The target is a metallo-hydrolase of the metallo-β-lactamase fold from Paenibacillaceae, possibly just one domain of the protein. Its binding site is a largely hydrophobic stretch of strands bordered by loops.

Target sequence: MYTPGHTPDHISLYHPSSKTLISGDAVVSSEGQVQPPVPNFTQDYPQALRSVKKLAALDVETVITYHGGVCTGAVQERMKEIAAGVK

Starting minibinder, 94 residues: SNHNNGAGGVVAENLALIDRAYHRAVAALQERAKGIKSKKKRKEAEDVIKDMKKEYNEVKKNAKDMSPKEVADKKMAALIRGMMAVDAIIRAAS

Structure prediction before any mutation:
Amino acid sequence: MYTPGHTPDHISLYHPSSKTLISGDAVVSSEGQVQPPVPNFTQDYPQALRSVKKLAALDVETVITYHGGVCTGAVQERMKEIAAGVK
Amino acid sequence: SNHNNGAGGVVAENLALIDRAYHRAVAALQERAKGIKSKKKRKEAEDVIKDMKKEYNEVKKNAKDMSPKEVADKKMAALIRGMMAVDAIIRAAS
């Protein structure tokens, strides 16, 4: 699925059977926690947050980021917070 | 056999998107592996990436024997397995 913001053509992958999201750079992570896109590396930040809102609608148990690795536990709730502008 | 829009238009587009994301994911994994300070752990991560690429390519080679949905599922499973394994090595190295 397209998740623009980091770049205009950014892609994330969702694997339903494992409830796993390969977010790419749509979000990052730190210490096992999903974190907002990095503004300095994001071409269109408002679009990036709209893409996170789309991802937060998925039934996700695991998020794999390109920066920071794997996140589990309450990842859907965390992405909803990020989409709403919570730091 | 035929389906609703020849050549499986929507499914073919999804497979192309998976392949694009795969290439970017490989590049990201290679960058993470470069940052591993332990030479032994770095080699382990590089071998995981190599094995993942082999598994992914096997799916591509066998695609004619599977439905497009099975191909997509197996490609994503291979990618997820590889990314999870590299992450585990990095956490063990820190």
């Amino acid at each position: 699925m397209y998740t623009p913001g980091h770049t205009p053509d950014h892609i994330s992958l969702y694997h339903p059977s494992s409830k796993t999201l390969i977010s790419g750079d749509a979000v990052v992570s730190s210490e096992g926690q999903v974190q907002p896109p990095v503004p300095n590396f994001t071409q269109d930040y408002p679009q990036a947050l709209r893409s996170v809102k789309k991802l937060a609608a998925l039934d996700v148990e695991t998020v794999i980021t390109y920066h920071g690795g794997v996140c589990t536990g309450a990842v859907q709730e965390r992405m909803k917070e990020i989409a709403a502008g919570v730091k | 056999s035929n389906h609703n829009n020849g050549a499986g238009g929507v499914v073919a587009e999804n497979l192309a998107l998976i392949d694009r994301a795969y290439h970017r994911a490989v590049a990201a994994l290679q960058e993470r592996a470069k940052g591993i300070k332990s030479k032994k752990k770095r080699k382990e991560a590089e071998d995981v990436i190599k094995d993942m690429k082999k598994e992914y390519n096997e799916v591509k080679k066998n695609a004619k024997d599977m439905s497009p949905k099975e191909v997509a599922d197996k490609k994503m499973a291979a990618l997820i397995r590889g990314m999870m394994a590299v992450d585990a090595i990095i956490r063990a190295a820190s």

The binder's first and third helices lie across the target's Ile11, Leu13, Ile22, Ile64 and Tyr66. All structures and binding effects here are computed predictions, not experimental findings. Substitutions are always in the binder, and each trial is compared with the baseline, the best design so far.

Trial 1, R24Q+D87H, replaces an arginine resting on target Tyr66 and an aspartate that touches target Gly69 and Val70, hydrogen bonding to the latter's backbone. The variant scores below the baseline. Gln24 bonds to the backbone of target Asp9 and Ile11, and His87 to that of Thr65, but these gains apparently do not repay the bonds lost.

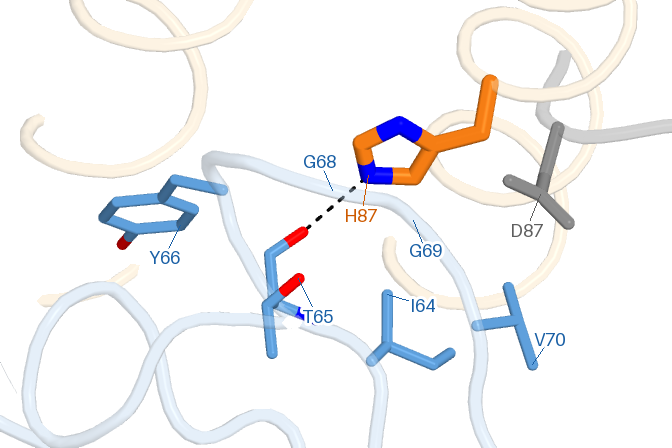
D87H near target Thr65, Tyr66 and Val70, with the old side chain gray, the new one orange and target residues blue. In every panel, a dashed line is a polar contact in that particular model; the discussion ignores those that don't recur across predictions.

Trial 2 is L17E+A77I. Leu17 lies against target Tyr2 and Ile11, while Ala77 grazes target His15. The pair is predicted to improve binding and becomes the baseline. Glu17 keeps the Ile11 contact and bonds to the backbone of target Met1, and binder Arg91 gains a bond to target Val70's backbone. Ile77 remains peripheral, so the new polar contacts are the likelier explanation.

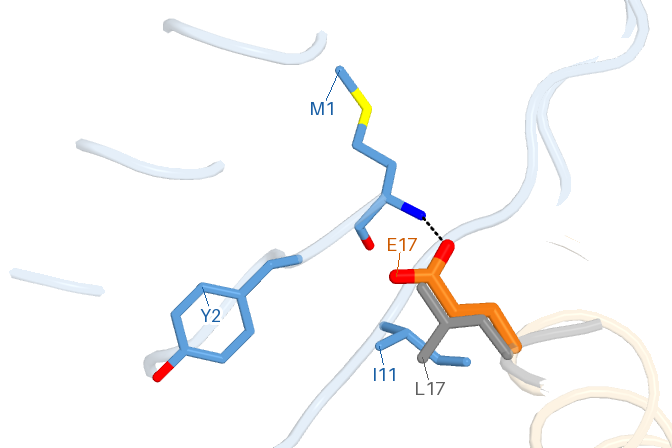
L17E beside target Met1, Tyr2 and Ile11.

In trial 3, R24E+R32V, Arg24 starts out on target Tyr66, with a salt bridge to target Asp25, and Arg32 only skims the Tyr66 loop. Predicted binding is essentially unchanged, and the baseline stays. Glu24 still rests on Tyr66, suggesting that the salt bridge is dispensable.

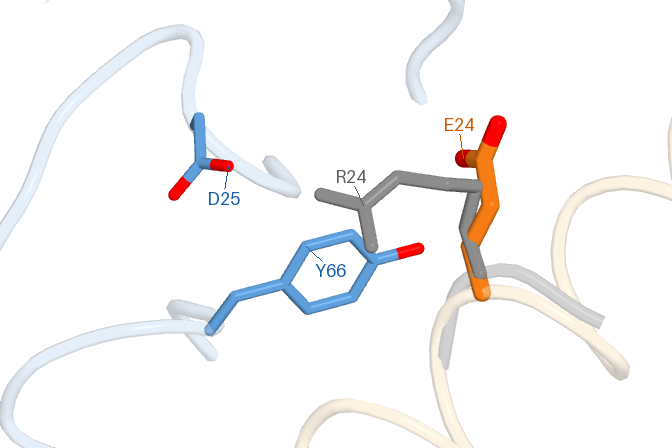
R24E with target Asp25 and Tyr66.

Trial 4, A21L+I80L, alters an alanine touching target Ile11, Leu13 and Tyr66, and an isoleucine set against target His15, Thr20 and Ile22. The result is far inferior by the score. Leu80 keeps the same partners and Leu21 adds target Ser12 and Ile22, but binder Ala25 loses target Tyr66. The extra bulk may prop the helix away.

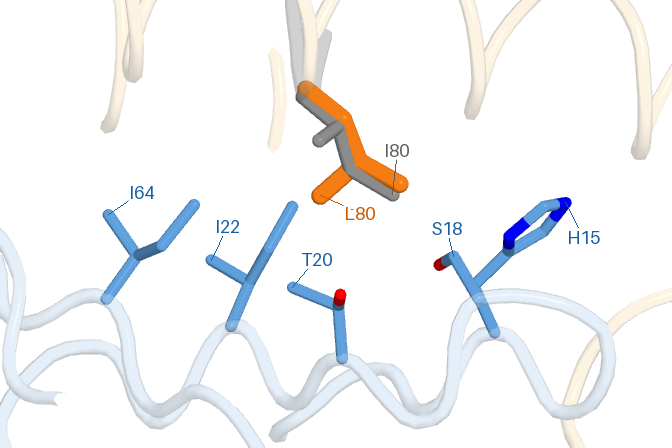
I80L among target His15, Thr20 and Ile22.

Trial 5 makes R20K+D87L. Arg20 lies on target Ile11 and holds target Asp9 by a salt bridge and a backbone hydrogen bond; Asp87 bonds to target Val70. Predicted binding is much weaker. Lys20 keeps only the salt bridge, Leu87 cannot bond through its side chain, and binder Arg91 also lets go of Val70. Loosening both ends together may be the cost.

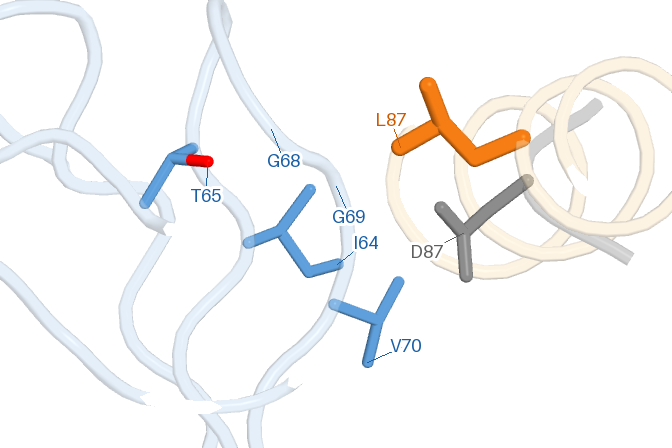
D87L next to target Gly69 and Val70.

Trial 6, I18V+A25K+M76N, changes Ile18 and Met76, which both cover target Leu13, and Ala25, which faces target Tyr66. It scores far below the baseline, with no reliable bound arrangement. Trimming hydrophobic side chains while adding a charge plausibly spoils the fit.

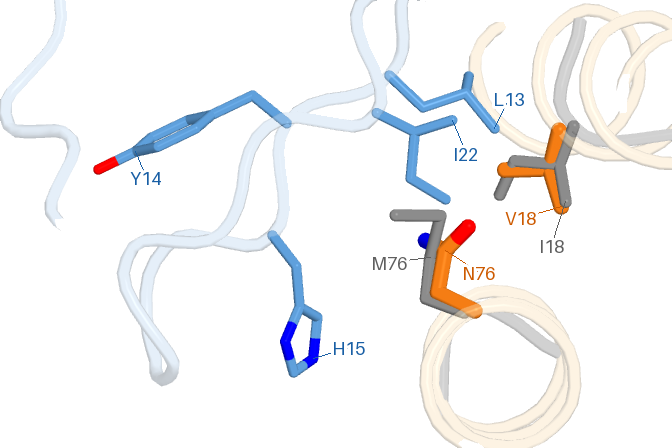
M76N and I18V overlaid on the earlier pose, near target Leu13 and His15.

Trial 7 is M84G+R91L. Met84 contacts target Ile64 and Val70, and Arg91 bonds to Val70's backbone. The pair is predicted to impair binding. Gly84 hardly reaches Val70 and Leu91 has no lasting partner. Glycine probably gives up useful packing, and it also tends to destabilize helices.

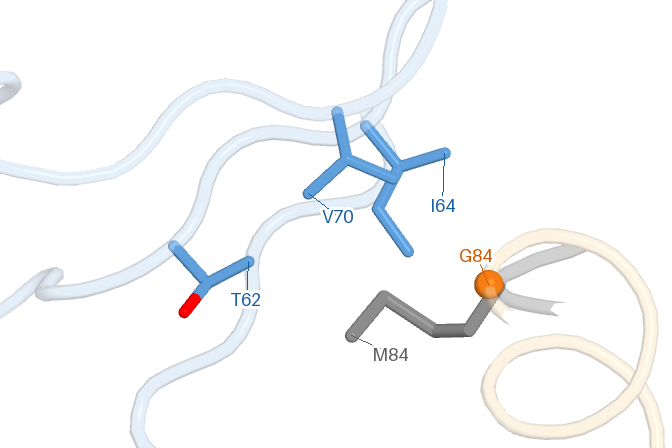
M84G facing target Ile64 and Val70.

Trial 8, L79W+M83I+M84W, reworks the third helix where Leu79 meets target Ile22, Met83 spans target Ile22, Ile64 and Tyr66, and Met84 covers target Ile64 and Val70. Predicted binding is far weaker, and the binder cannot be placed with confidence. Two tryptophans and a branched isoleucine may crowd a surface that flexible methionines can follow.

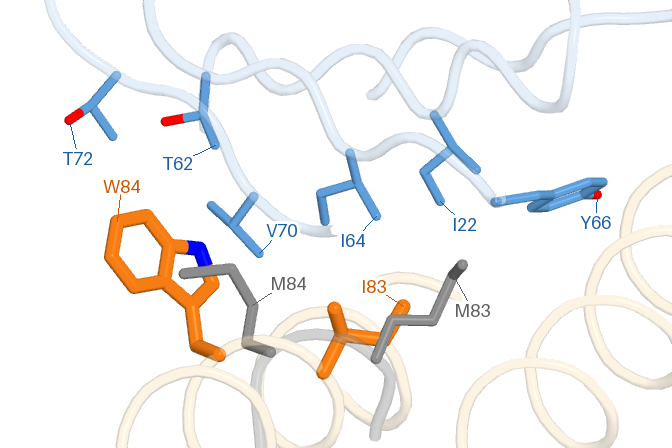
M84W and M83I near target Ile22, Ile64, Tyr66 and Val70.

Trial 9 combines E17T+A25R+I80L, at residues contacting target Met1 and Ile11, target Tyr66, and the target His15 patch, respectively. It is greatly inferior by the score, leaving no trustworthy pose. Both a long cation at 25 and leucine at 80 have appeared in earlier losses, so either could be responsible.

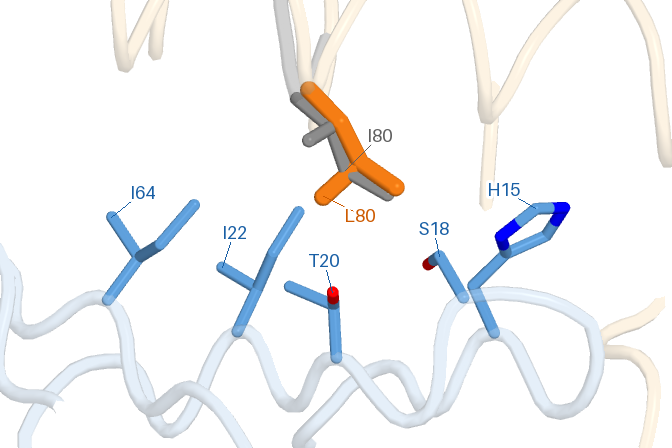
I80L with target His15, Thr20 and Ile22.

Trial 10 is A12G+R24E+A25I. Ala12 has no steady partner, Arg24 pairs with target Asp25, and both Arg24 and Ala25 touch target Tyr66. The variant scores above the baseline and replaces it. Glu24 now hydrogen bonds to Tyr66, while Ile25 reaches target Ile22 as well as Tyr66. Since R24E was part of a neutral trial, the added hydrophobic packing is a plausible contributor, though it is not isolated.

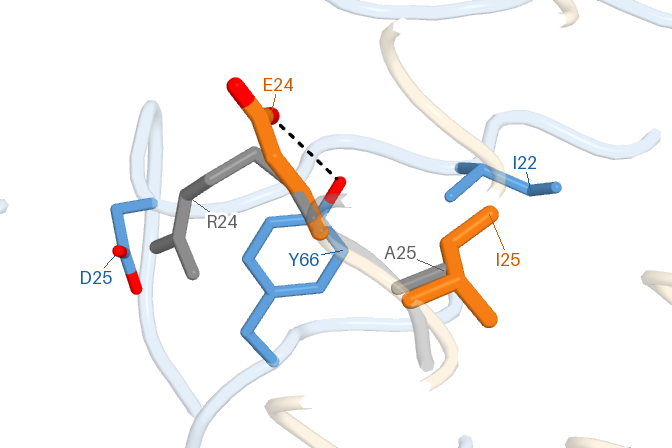
R24E and A25I beside target Ile22, Asp25 and Tyr66.

Trial 11, E17F+D87N, replaces two acidic residues that bond to the target backbone, at Met1 and Val70 respectively. It is predicted to impair binding severely. Phe17 spreads over target Met1, Tyr2 and Ile11, and Asn87 touches only Val70. Both bonds are gone, and the aromatic contact evidently fails to compensate.

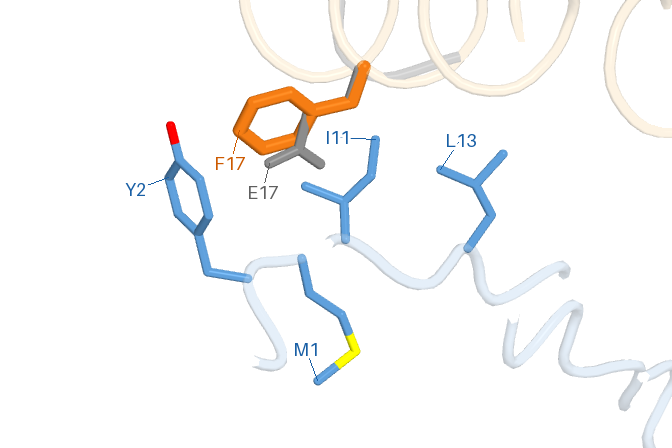
E17F against target Met1, Tyr2 and Ile11.

In trial 12, R20D+M76H+I80V, Arg20 begins paired with target Asp9, while Met76 and Ile80 flank target His15. The variant scores well below the baseline and has no dependable pose. A polar ring at 76 and a shorter side chain at 80 may weaken central packing, in addition to the charge reversal at 20.

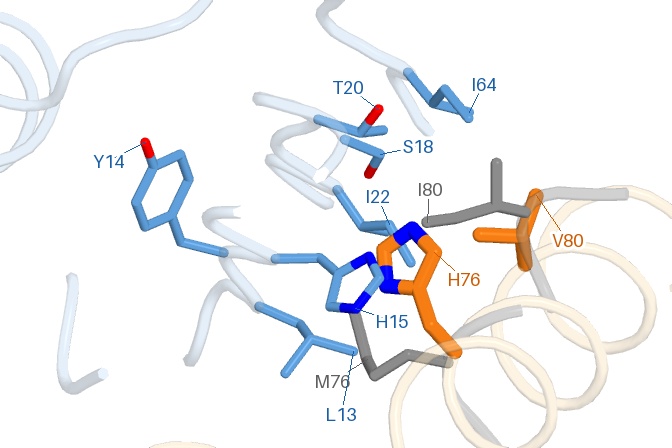
I80V and M76H around target Leu13, His15 and Ile22.

Trial 13, R20D+M84L, again removes the arginine on target Asp9 and Ile11, now along with the methionine on target Val70. It scores about level with the baseline and is not kept. Asp20 only brushes Ile11, while Leu84 touches target Ile64 and Val70. Either the salt bridge matters little or leucine offsets its loss, which points toward positions 76 and 80 in trial 12.

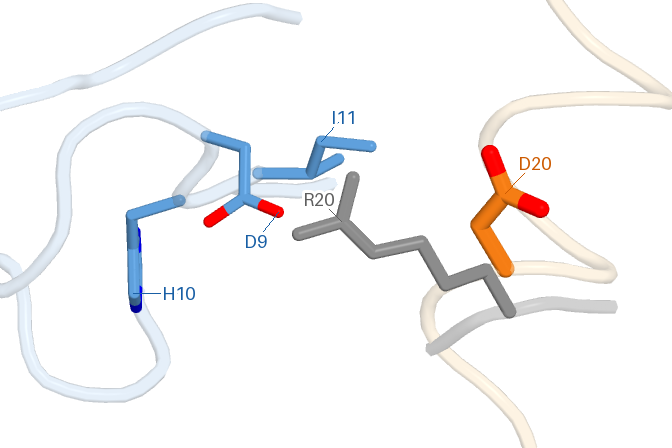
R20D near target Asp9 and Ile11.

Trial 14 is G6A+R32Q+D87S. Gly6 has no regular target contact, Arg32 skims the target's Tyr66 loop, and Asp87 bonds to target Val70. Predicted binding hardly moves, so the baseline stands. Ser87 nearly loses contact, but Gln32 bonds to the backbone of Tyr66, perhaps trading one hold on this loop for another.

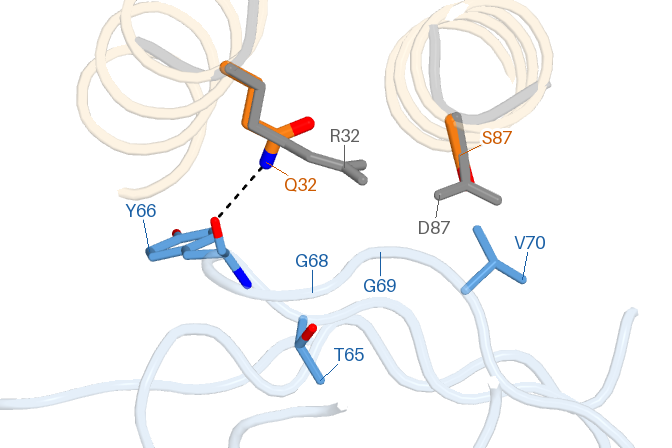
D87S and R32Q along target Tyr66, Gly69 and Val70.

Trial 15, D73I+R91E, changes the residues that hydrogen bond to target His15 and to the backbone of target Val70. Predicted binding is much weaker, and the placement becomes uncertain. Isoleucine cannot replace aspartate's bond to histidine, a possible cause, although the change at 91 could contribute.

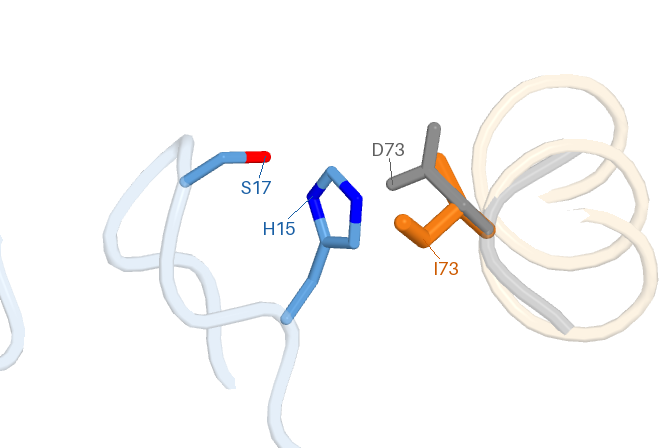
D73I overlaid on the earlier pose, beside target His15 and Ser17.

Trial 16, E17L+D73H, alters the glutamate bonded to target Met1 and the aspartate bonded to target His15. It is inferior by the score. His73 preserves a bond to His15, whereas Leu17 returns to target Tyr2 and Ile11 without bonding to Met1. Together with trial 2, this suggests that an acid suits position 17 better than leucine.

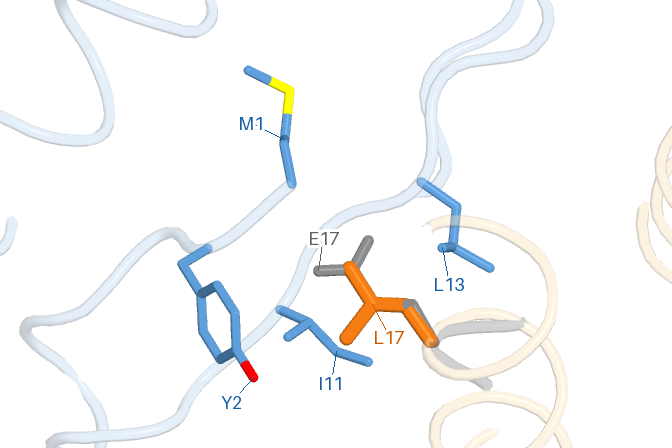
E17L beside target Met1, Tyr2 and Ile11.

Trial 17 makes I18L+M84W, at residues resting on target Leu13 and Val70, respectively. The variant scores far below the baseline. Leu18 keeps Leu13 and Trp84 adds target Thr62 and Thr72, yet binder Glu17 loses its bond to target Met1. The large ring or the reshaped side chain at 18 may shift the binder.

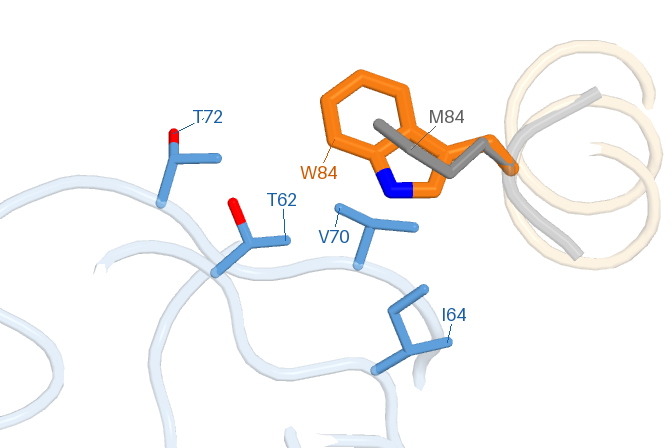
M84W among target Thr62, Val70 and Thr72.

Trial 18, E17D+R91D, changes Glu17, which bonds to target Met1 and touches target Ile11, and Arg91, which bonds to target Val70. It is superior by the score and becomes the baseline. Asp17 keeps only Ile11 and Asp91 has no steady partner, but binder Glu13 now bonds to Met1's backbone and lies against target Met1 and Leu13. The shorter acid may make room for it. Arg91 appears dispensable, which casts more suspicion on D73I in trial 15.

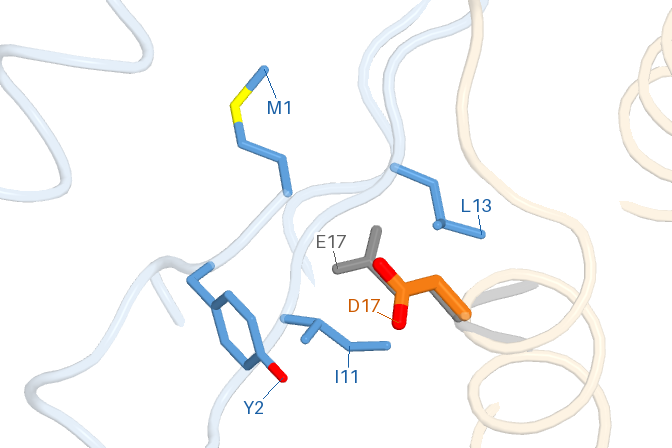
E17D near target Met1, Ile11 and Leu13.

Trial 19 is E13I+I80L. Glu13 bonds to the backbone of target Met1 and Tyr14, and Ile80 sits on target His15, Thr20 and Ile22. The pair is predicted to impair binding greatly. Ile13 makes no lasting contact, while Leu80 keeps the same neighbors. The lost bonds are a likely cause, but every variant carrying I80L fares badly, and its contacts do not show why.

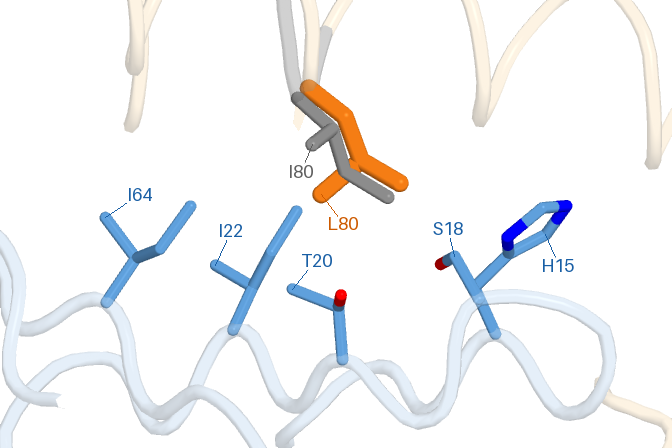
I80L against target His15, Thr20 and Ile22.

The best design is that of trial 18, carrying A12G+L17D+R24E+A25I+A77I+R91D relative to the start. Its predicted binding is far stronger, and its interface is modelled with confidence.

Final sequence: SNHNNGAGGVVGENLADIDRAYHEIVAALQERAKGIKSKKKRKEAEDVIKDMKKEYNEVKKNAKDMSPKEVADKKMIALIRGMMAVDAIIDAAS

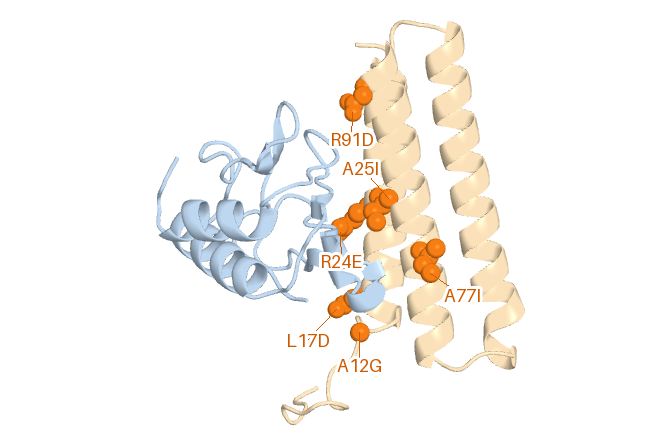
The final complex, with the target pale blue, the binder pale orange and side chains that differ from the start as orange spheres.

For this target, the predictions favor a closely fitted hydrophobic center. Binder Ile18, Ala21 and Met76 cover target Leu13; binder Ile25, Ile80 and Met83 cover target Ile22; and methionine or leucine at binder position 84 meets target Val70. Around this center they favor polar contacts: binder Glu13 to the target backbone at Met1 and Tyr14, binder Glu24 to target Tyr66, and binder Asp73 to target His15, with a short acid at binder position 17. Binder Arg20 and Asp87 also contribute contacts, though each can be replaced at little predicted cost in some combinations.

The changes to avoid in the binder are extra bulk at 21, cations at 25, polar residues at 76, leucine or valine at 80, glycine or tryptophan at 84, and hydrophobic replacements for the acids at 13, 17, 73 and 87. Because every trial combines substitutions, these preferences are inferences from the overall pattern.